One residue in this site has no side chain at all: a glycine, set in a β-strand between an isoleucine and a leucine, where a binder can pair backbone to backbone. It belongs to our target, a bacterial VOC domain-containing protein. The structures and binding changes described here are a computer model's predictions, not observations.

Target sequence: MSLPVKDLDRSVRFFTGLGFAFSAQLTDDRATAMVVNDDAFVMLLVEDFFTTFTGKPVPTPDEVVIGLSAGSPAEVDDLVQRALASGGSTSQDPIADGPMYGWSFRDPDGHHWELIHMDLPVG

Starting binder, an 86-residue minibinder: QLELSFSVDPFGARVFEFDIRVSLRADEKDKARKLRKILREALPPAIAIAAELSGRSAKDASFVAYRIRDGDDEYTIVIEVFFKRR

The predicted pose of the binder on its target:
């Protein structure tokens, strides 16, 4: 998937602050790739390039929702706290419901992210 | 309306995709909240199915989820489940 950003360096600093790595091979002055796991990327594209690359207008931030897994409730909290320290914001309190623990933040462009830990020893 | 579909990425067979088609009422006051709730309720079964099909533990699963707007009140919620490379 691809996300439009207003300031690529700002977004890279933000997500690096959360602990994400970026692919040097897929990075230039208009685009980069945030590594989610060995085989998955989230592309960050400057807004002008997003429009050219996708052929679509830049969506409003409310149209974008991204959920990411976290390995523990502590990691969820750490990621959201790092997001707040790096220029993000939050609009919700953490949610704990059975095996699920989640918390959310908005990145500097206003995209909504949910960090979710699922404690699923058996399905 | 909820429709569930899924596919397996032929590269490595370590990515499991689940698509949930959602039609909301035109007068739905809190679409974003309802879509997030649907996502959160779908995660446990999606992870369990992906773990079973891969022969991996659900504890080793990672995921990325997002939504696609298909129309004025039509959405697809995508859940991609991954397992760490060994």
């Amino acid at each position: 998937m691809s996300l439009p950003v207003k300031d690529l360096d700002r977004s890279v600093r933000f997500f690096t602050g959360l602990g994400f790595a970026f692919s040097a091979q897929l990075t230039d002055d208009r685009a980069t790739a945030m590594v989610v796991n060995d085989d998955a990327f989230v592309m960050l594209l400057v807004e002008d390039f997003f429009t050219t690359f996708t052929g679509k207008p830049v969506p409003t931030p409310d149209e974008v929702v991204i959920g990411l897994s976290a390995g523990s409730p502590a990691e969820v909290d750490d990621l959201v706290q790092r997001a707040l320290a790096s220029g993000g914001s939050t609009s919700q309190d953490p949610i704990a419901d059975g095996p699920m623990y989640g918390w959310s933040f908005r990145d500097p462009d206003g995209h909504h992210w949910e960090l979710i830990h699922m404690d699923l020893p058996v399905g | 309306q909820l429709e569930l579909s899924f596919s397996v990425d032929p590269f490595g067979a370590r990515v499991f995709e689940f698509d949930i088609r959602v039609s909301l009422r035109a007068d739905e006051k809190d679409k974003a909240r309802k879509l997030r709730k649907i996502l959160r309720e779908a995660l446990p079964p999606a992870i369990a199915i992906a773990a079973e099909l891969s022969g991996r533990s659900a504890k080793d699963a990672s995921f990325v989820a997002y939504r696609i707007r298909d129309g004025d009140d039509e959405y697809t919620i995508v859940i991609e489940v991954f397992f760490k490379r060994r």

The binder lays its fourth strand against that glycine, target G67, while its first helix rests near target M100, E114, I116 and M118. Every mutation is made in the binder, and each step is compared with the parent, the best design so far.

## Step 1: R36S/R40A/F63L/R69F

My read on R36S/R40A/F63L/R69F is a probable loss in affinity. The model can no longer place the binder with confidence. In the parent, R36 and R40 form salt bridges with target E114, R69 forms one with target E63, and F63 lies against target L68, S69 and I116. Removing those charges while shrinking the aromatic plausibly takes away too much, though no single mutation can be blamed. The starting design stays.

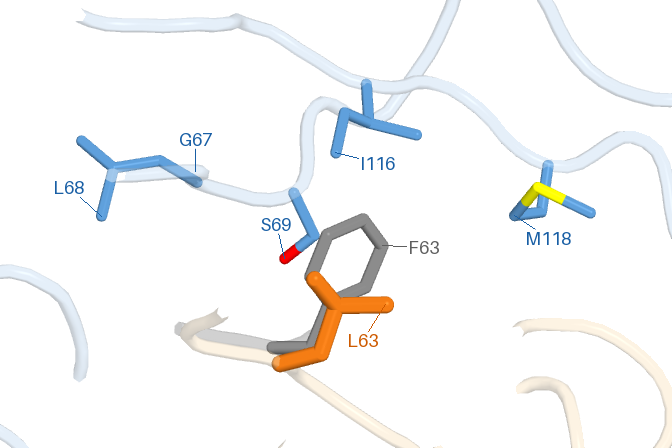
F63L near target L68, S69 and I116, with the old side chain gray, the new one orange and target residues blue. The close-ups each come from a single predicted structure, whose polar contacts are dashed; the text follows the consensus of the predictions, so the two can differ.

## Step 2: L43A/K59E

L43A/K59E comes out flat in predicted affinity. The helix residue L43 rests on target I116, which alanine only grazes, and loop position 59 makes no lasting contact with either charge. The leucine's contact seems to count for little in this pose. The parent is unchanged.

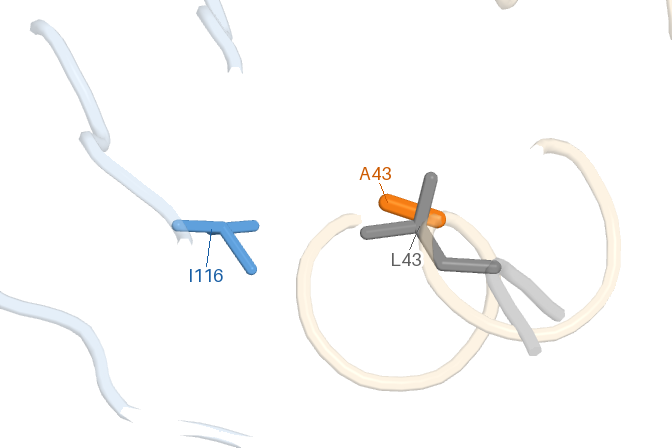
L43A beside target I116.

## Step 3: V64W/A65V

Adding V64W/A65V should make binding much tighter. Binder V64 touches target V36 and L68, and tryptophan reaches further, to target F20, V42, I66 and W113. Binder position 65 keeps its backbone hydrogen bond with target G67, now with valine, a residue well suited to strands.

The pose also shifts: binder R36 picks up target I95 and M100, and R40 picks up target D97, while L43, I47 and A58 give up contacts. Either mutation could be responsible, and both enter the new parent.

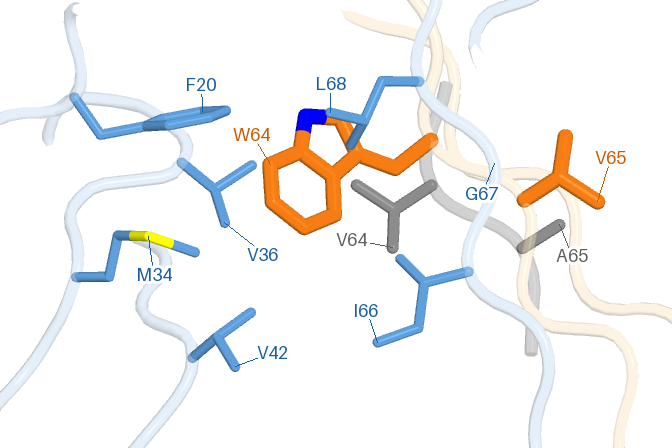
V64W/A65V among target F20, V36, V42, I66, G67 and L68.

## Step 4: R67Y/R69N

If the binder takes on R67Y/R69N, its engagement with the target will likely be badly impaired. In the shifted pose, R67 and R69 pair through their backbones with target V65 and E63, and R67 forms a salt bridge with target E114. Tyrosine finds other hydrogen bonds, to the backbone of target D62 and E63, but both pairings and the bridge go. Fraying at this end of the strand may explain the drop. The parent stays.

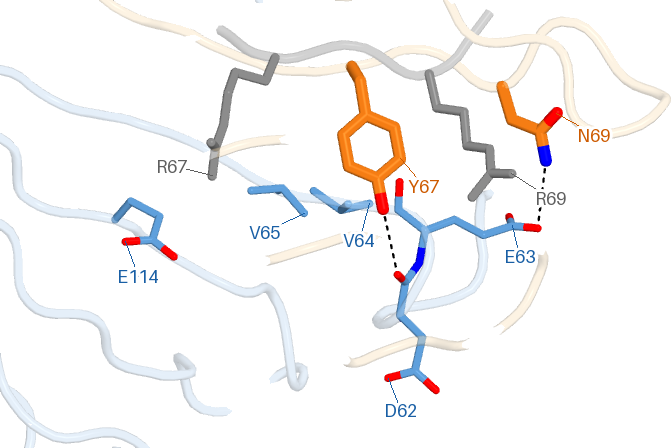
R67Y/R69N beside target D62, E63, V65 and E114.

## Step 5: R40K/F82G

R40K/F82G is predicted to be unfavorable for binding. Lysine keeps the salt bridge to target D97 but lacks arginine's broad, flat tip, and contact with target P99 and M100 disappears. On the binder's fifth strand, glycine gives up the packing of F82 against target V36 and N37, and may loosen the strand itself. Neither is kept.

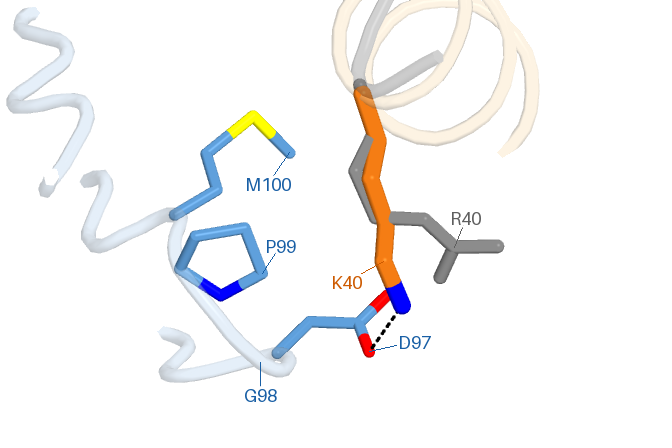
R40K beside target D97, P99 and M100.

## Step 6: A58P/W64V

Here's my read on A58P/W64V: probably a gain in affinity. Valine retreats from the tryptophan's hydrophobic patch to touch only target L68. Proline, like alanine, just brushes target L120, and binder K84 gains target D38.

These contacts don't explain the gain, though proline might stiffen its loop. The large side chain at binder position 64 appears dispensable. This becomes the parent, carrying A58P and A65V relative to the start.

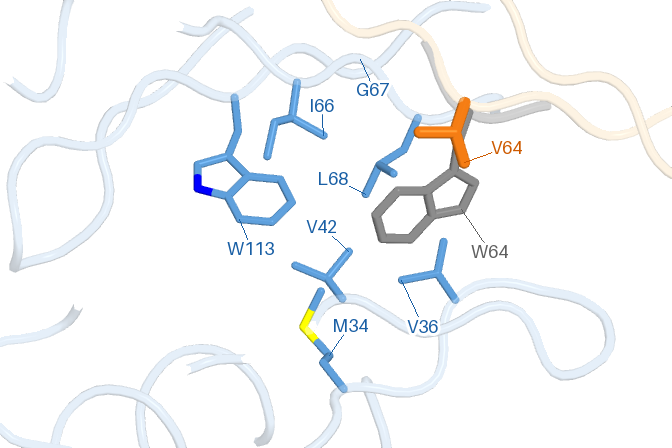
W64V facing target V36, V42, I66, L68 and W113.

## Step 7: K37R/R67E

For K37R/R67E, predicted affinity holds about level. Binder position 37 stays out of the interface. Glutamate at 67 trades the salt bridge with target E114 for a close like charge, yet keeps both backbone pairing and side-chain packing with target V65. That suggests the strand contact matters more than the charge. The parent is retained.

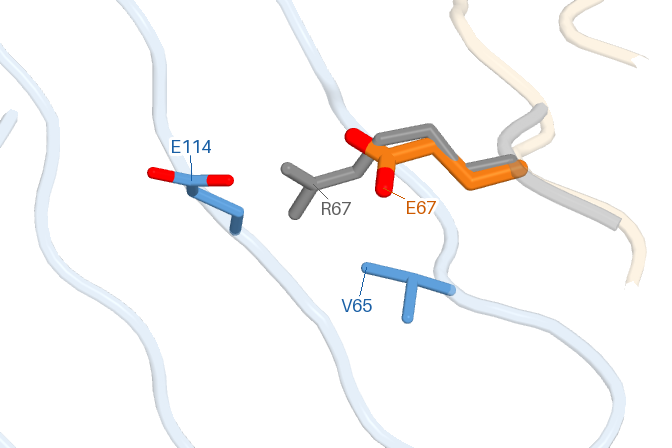
R67E beside target V65 and E114.

## Step 8: F11S/F82V

Adding F11S/F82V should leave binding about the same. Binder F11 leans on target D39 and F41, whereas serine hardly reaches D39. Valine at 82 keeps target N37 but loses target A40. Neither ring looks essential at this edge of the interface, and we continue with the same parent.

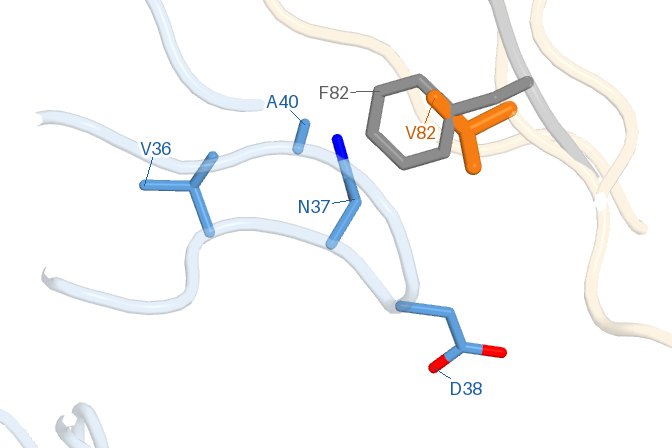
F82V near target V36, N37 and A40.

## Step 9: V64Y/R69N

With V64Y/R69N, engagement will likely be weaker. Tyrosine adds target V36 to its contact with L68, and asparagine keeps the backbone bond with target E63. Binder I68 does lose its hold on target V64, but that also happens in step 7 without evident cost. The contacts offer no clear explanation, and the pair is dropped.

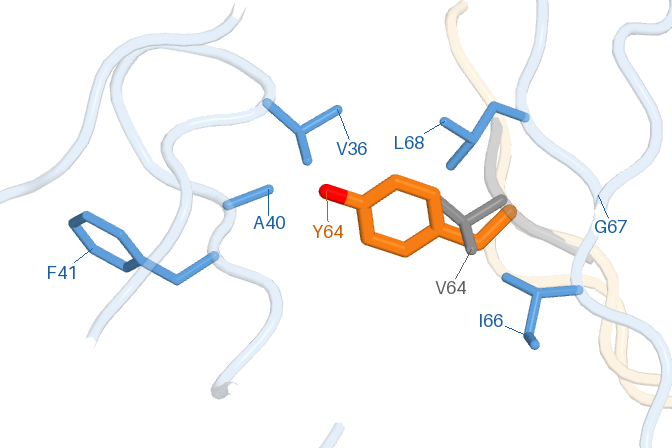
V64Y near target V36, I66 and L68.

## Step 10: I47M/R67A

I47M/R67A is expected to hurt binding. Methionine extends the helix's reach from target L120 to M118. Alanine at 67 keeps the backbone bond with target V65 but loses both the packing against it and the bridge to target E114. Since glutamate manages without that bridge, the missing packing is the likelier problem, if position 67 is the cause. The parent stands.

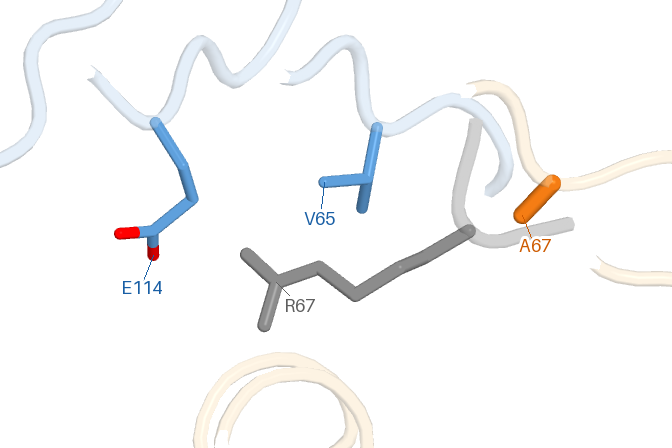
R67A beside target V65 and E114.

## Step 11: F11R/K84Y

My read on F11R/K84Y is probably no real difference. Arginine at 11 lets go of target D39 and F41, while binder R14 forms a salt bridge with D39. Tyrosine at 84 swaps contact with target D38 for packing on N37 and a hydrogen bond to the target V36 backbone. These trades may simply cancel, and neither is carried forward.

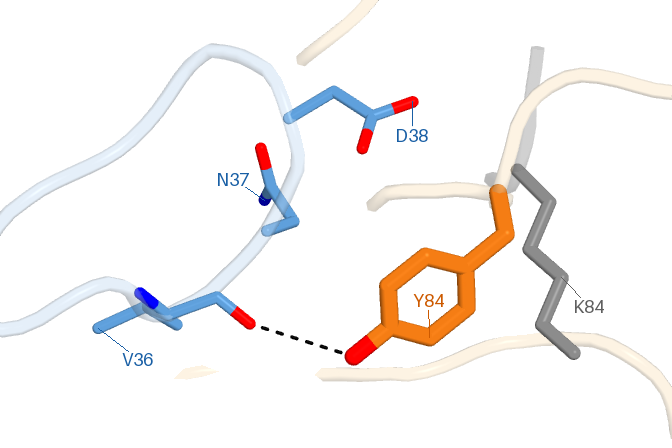
K84Y near target V36, N37 and D38.

## Step 12: L39Y/V65F/R67H/I68L

L39Y/V65F/R67H/I68L sends predicted affinity down. Phenylalanine at 65 adds packing on target G67 and I116, but the pose moves. Histidine loses the backbone pairing with target V65, leucine at 68 leaves target V64, and tyrosine at 39 turns from target M100 to V65. Binder R36 and R40 also lose target I95, M100 and D97. Extra bulk may be dislodging the helix, though the mutations can't be separated. The parent remains.

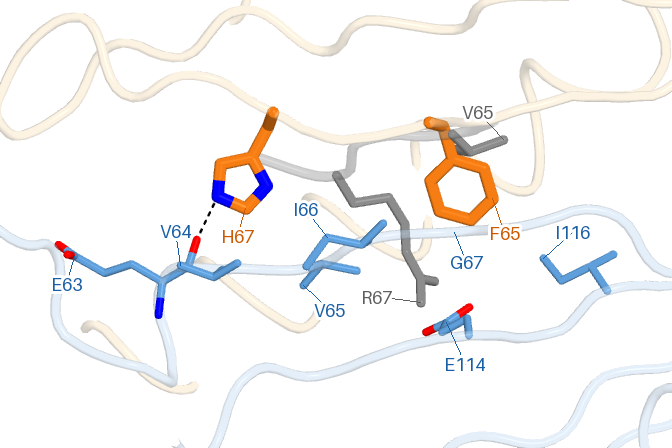
V65F/R67H along target E63, V65, G67, E114 and I116.

## Step 13: F63D/I68H

Adding F63D/I68H should make binding far weaker. No reliable pose emerges. In the parent, F63 hydrogen-bonds through its backbone to target S69 and sets its ring against target I116 and M118, while I68 touches target V64. Aspartate would put a charge on a greasy surface and is a poor strand former, so it is a natural suspect, although histidine may contribute. Both are discarded.

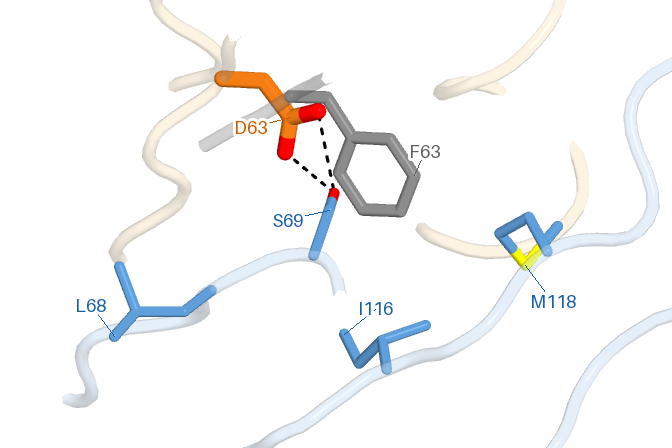
F63D near target S69, I116 and M118.

## Step 14: V64I/Y66A

If the binder takes on V64I/Y66A, its grip will likely loosen. Isoleucine adds target M1 and V36 to the contact with L68. Binder Y66 spans target M1 and I66, but alanine reaches only M1. Uncovering the target's I66 may cost more than the isoleucine returns. The parent is kept.

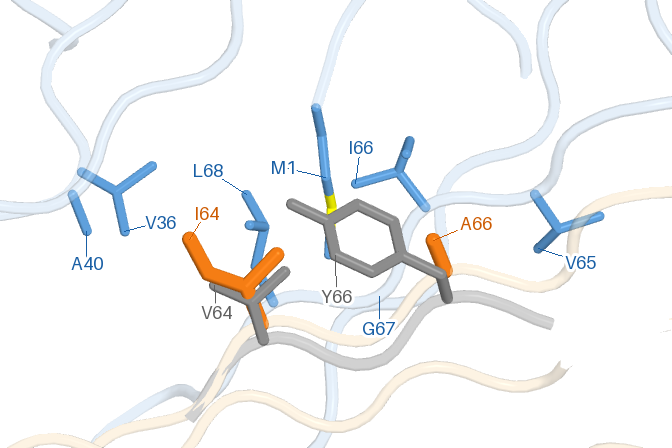
V64I/Y66A near target M1, V36 and L68.

## Step 15: L43M/R67H

L43M/R67H is predicted to be strongly unfavorable. Methionine touches target M118 just as leucine does. Histidine still lies against target V65 but loses the backbone bond to it, along with the bridge to target E114, and binder R36 and L39 slip off target M100. As in steps 4 and 12, a ring at 67 accompanies broken strand pairing, a plausible common cause. The parent stays.

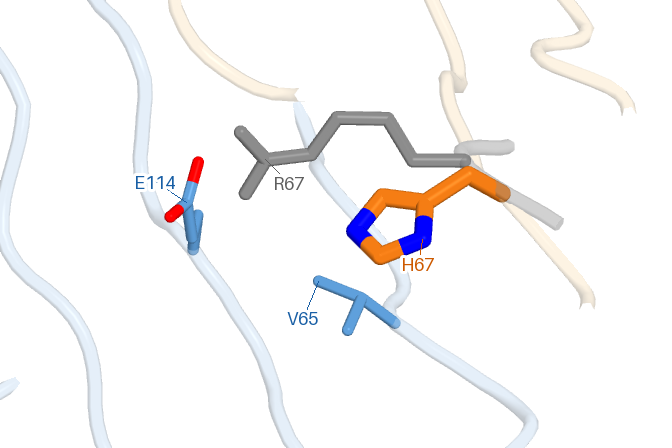
R67H beside target V65 and E114.

## Step 16: K37R/K59R/R67E/F82S

Here's my read on K37R/K59R/R67E/F82S: affinity probably rises. Neither new arginine holds a steady target contact, and glutamate again pairs with target V65 despite the nearby E114. Serine at 82 replaces packing on target N37 and A40 with a hydrogen bond to N37, and binder R85 gains a backbone hydrogen bond with target D38.

K37R/R67E alone is neutral in step 7, which points to F82S, K59R or the combination. A small polar group seems a reasonable fit beside an asparagine. All four join the parent.

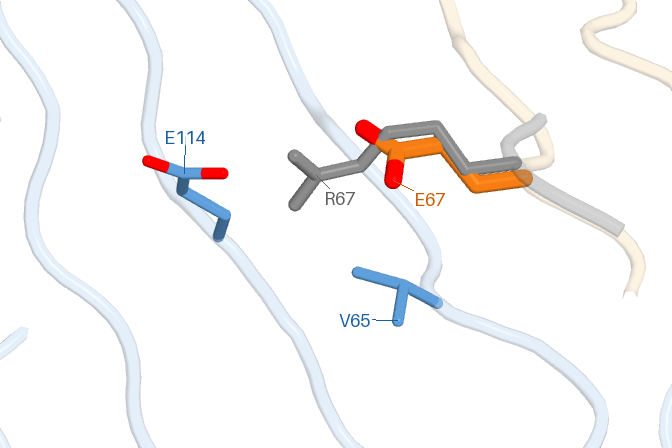
R67E with target V65 and E114.

## Step 17: L43K/R85Y

With L43K/R85Y, predicted affinity falls sharply. The model finds no dependable placement. In the parent, L43 sits on target M118, and R85 lies across target D38 and D39, with a salt bridge to the latter. The mutations put a charge at a hydrophobic contact and remove one from an acidic loop, and either could be damaging. Neither is kept.

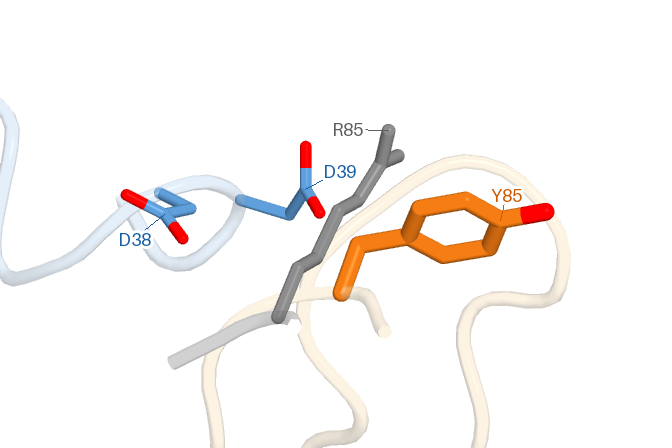
R85Y overlaid on the parent's pose, beside target D38 and D39.

## Step 18: V64L/Y66A

Adding V64L/Y66A should weaken binding a great deal. Leucine reaches target V42 as well as V36 and L68, but alanine again loses target I66, and binder L39 leaves target M100. The echo of step 14 suggests that the tyrosine matters, although both steps also change binder position 64. The parent is unchanged.

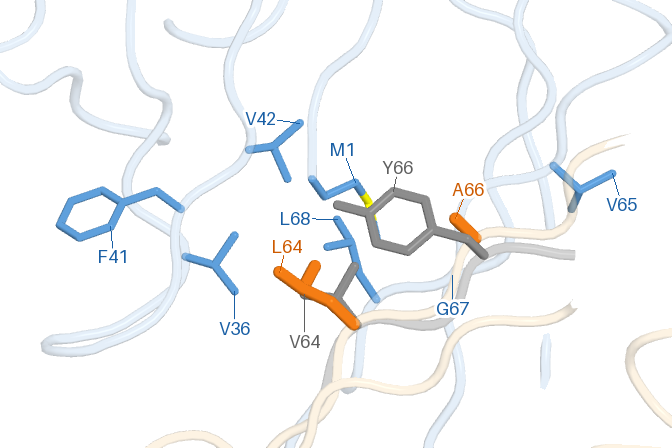
V64L/Y66A near target M1, V36, V42 and L68.

## Step 19: D27G/P44R

If the binder takes on D27G/P44R, engagement will likely suffer badly. Binder position 27 has no steady target contact either way. P44 nestles against target M118 and L120, whereas arginine abandons L120 for target P99 and a hydrogen bond to the D119 backbone. Binder F63 also loses target M118, and Y66 loses target I66. A long, charged side chain may disturb this hydrophobic corner, or glycine may loosen the binder's loop. Both are dropped.

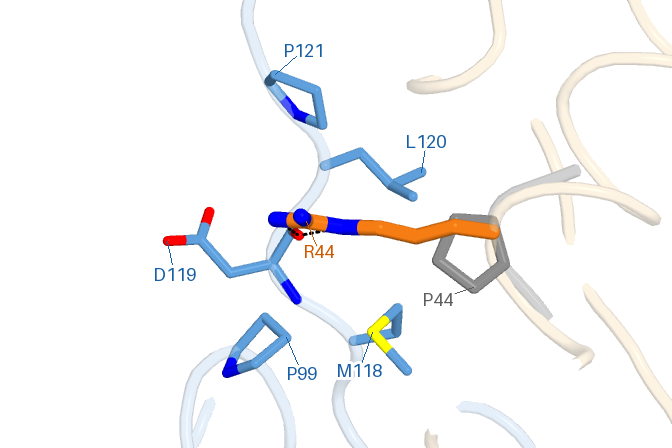
P44R among target P99, M118, D119 and L120.

## What this target wants

The best design comes from step 16 and carries K37R/A58P/K59R/A65V/R67E/F82S. It has a confidently modelled interface and is predicted to bind far better than the start.

Final binder: QLELSFSVDPFGARVFEFDIRVSLRADEKDKARKLRRILREALPPAIAIAAELSGRSPRDASFVVYEIRDGDDEYTIVIEVSFKRR

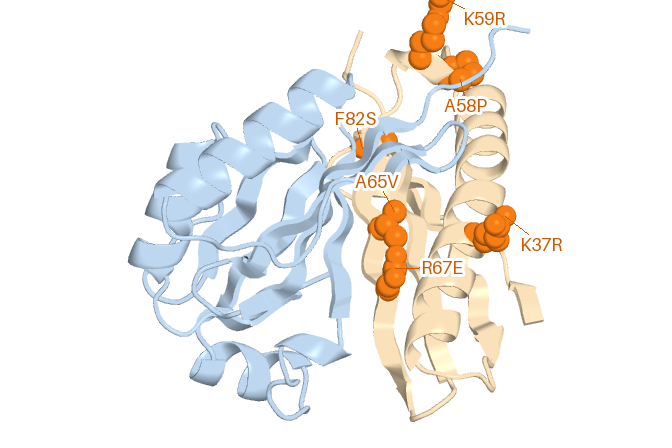
The final complex, with the target pale blue, the binder pale orange and side chains that differ from the start as orange spheres.

Above all, the predictions favor an intact strand pairing, with binder positions 63, 65, 67 and 69 bonded to target S69, G67, V65 and E63. Along that binder strand, they favor phenylalanine at 63 over target I116 and M118, valine at 64 and 65, and tyrosine at 66 over target I66. Position 67 does best with a long, flexible side chain, and either charge can serve.

On the binder's helix, they favor arginines at 36 and 40, facing target E114 and D97 and packing on M100, with nonpolar residues at 39, 43, 44 and 47 against target M100, M118 and L120. At the polar edge, binder S82 and R85 suit target N37 and D39.

The things to avoid, all seen in combination with other mutations, are rings or alanine at binder position 67, alanine at 66, and charges at the hydrophobic contacts made by 43, 44 and 63. Extra side-chain contacts are no guarantee of better predicted binding, especially when they cost the strand its pairing.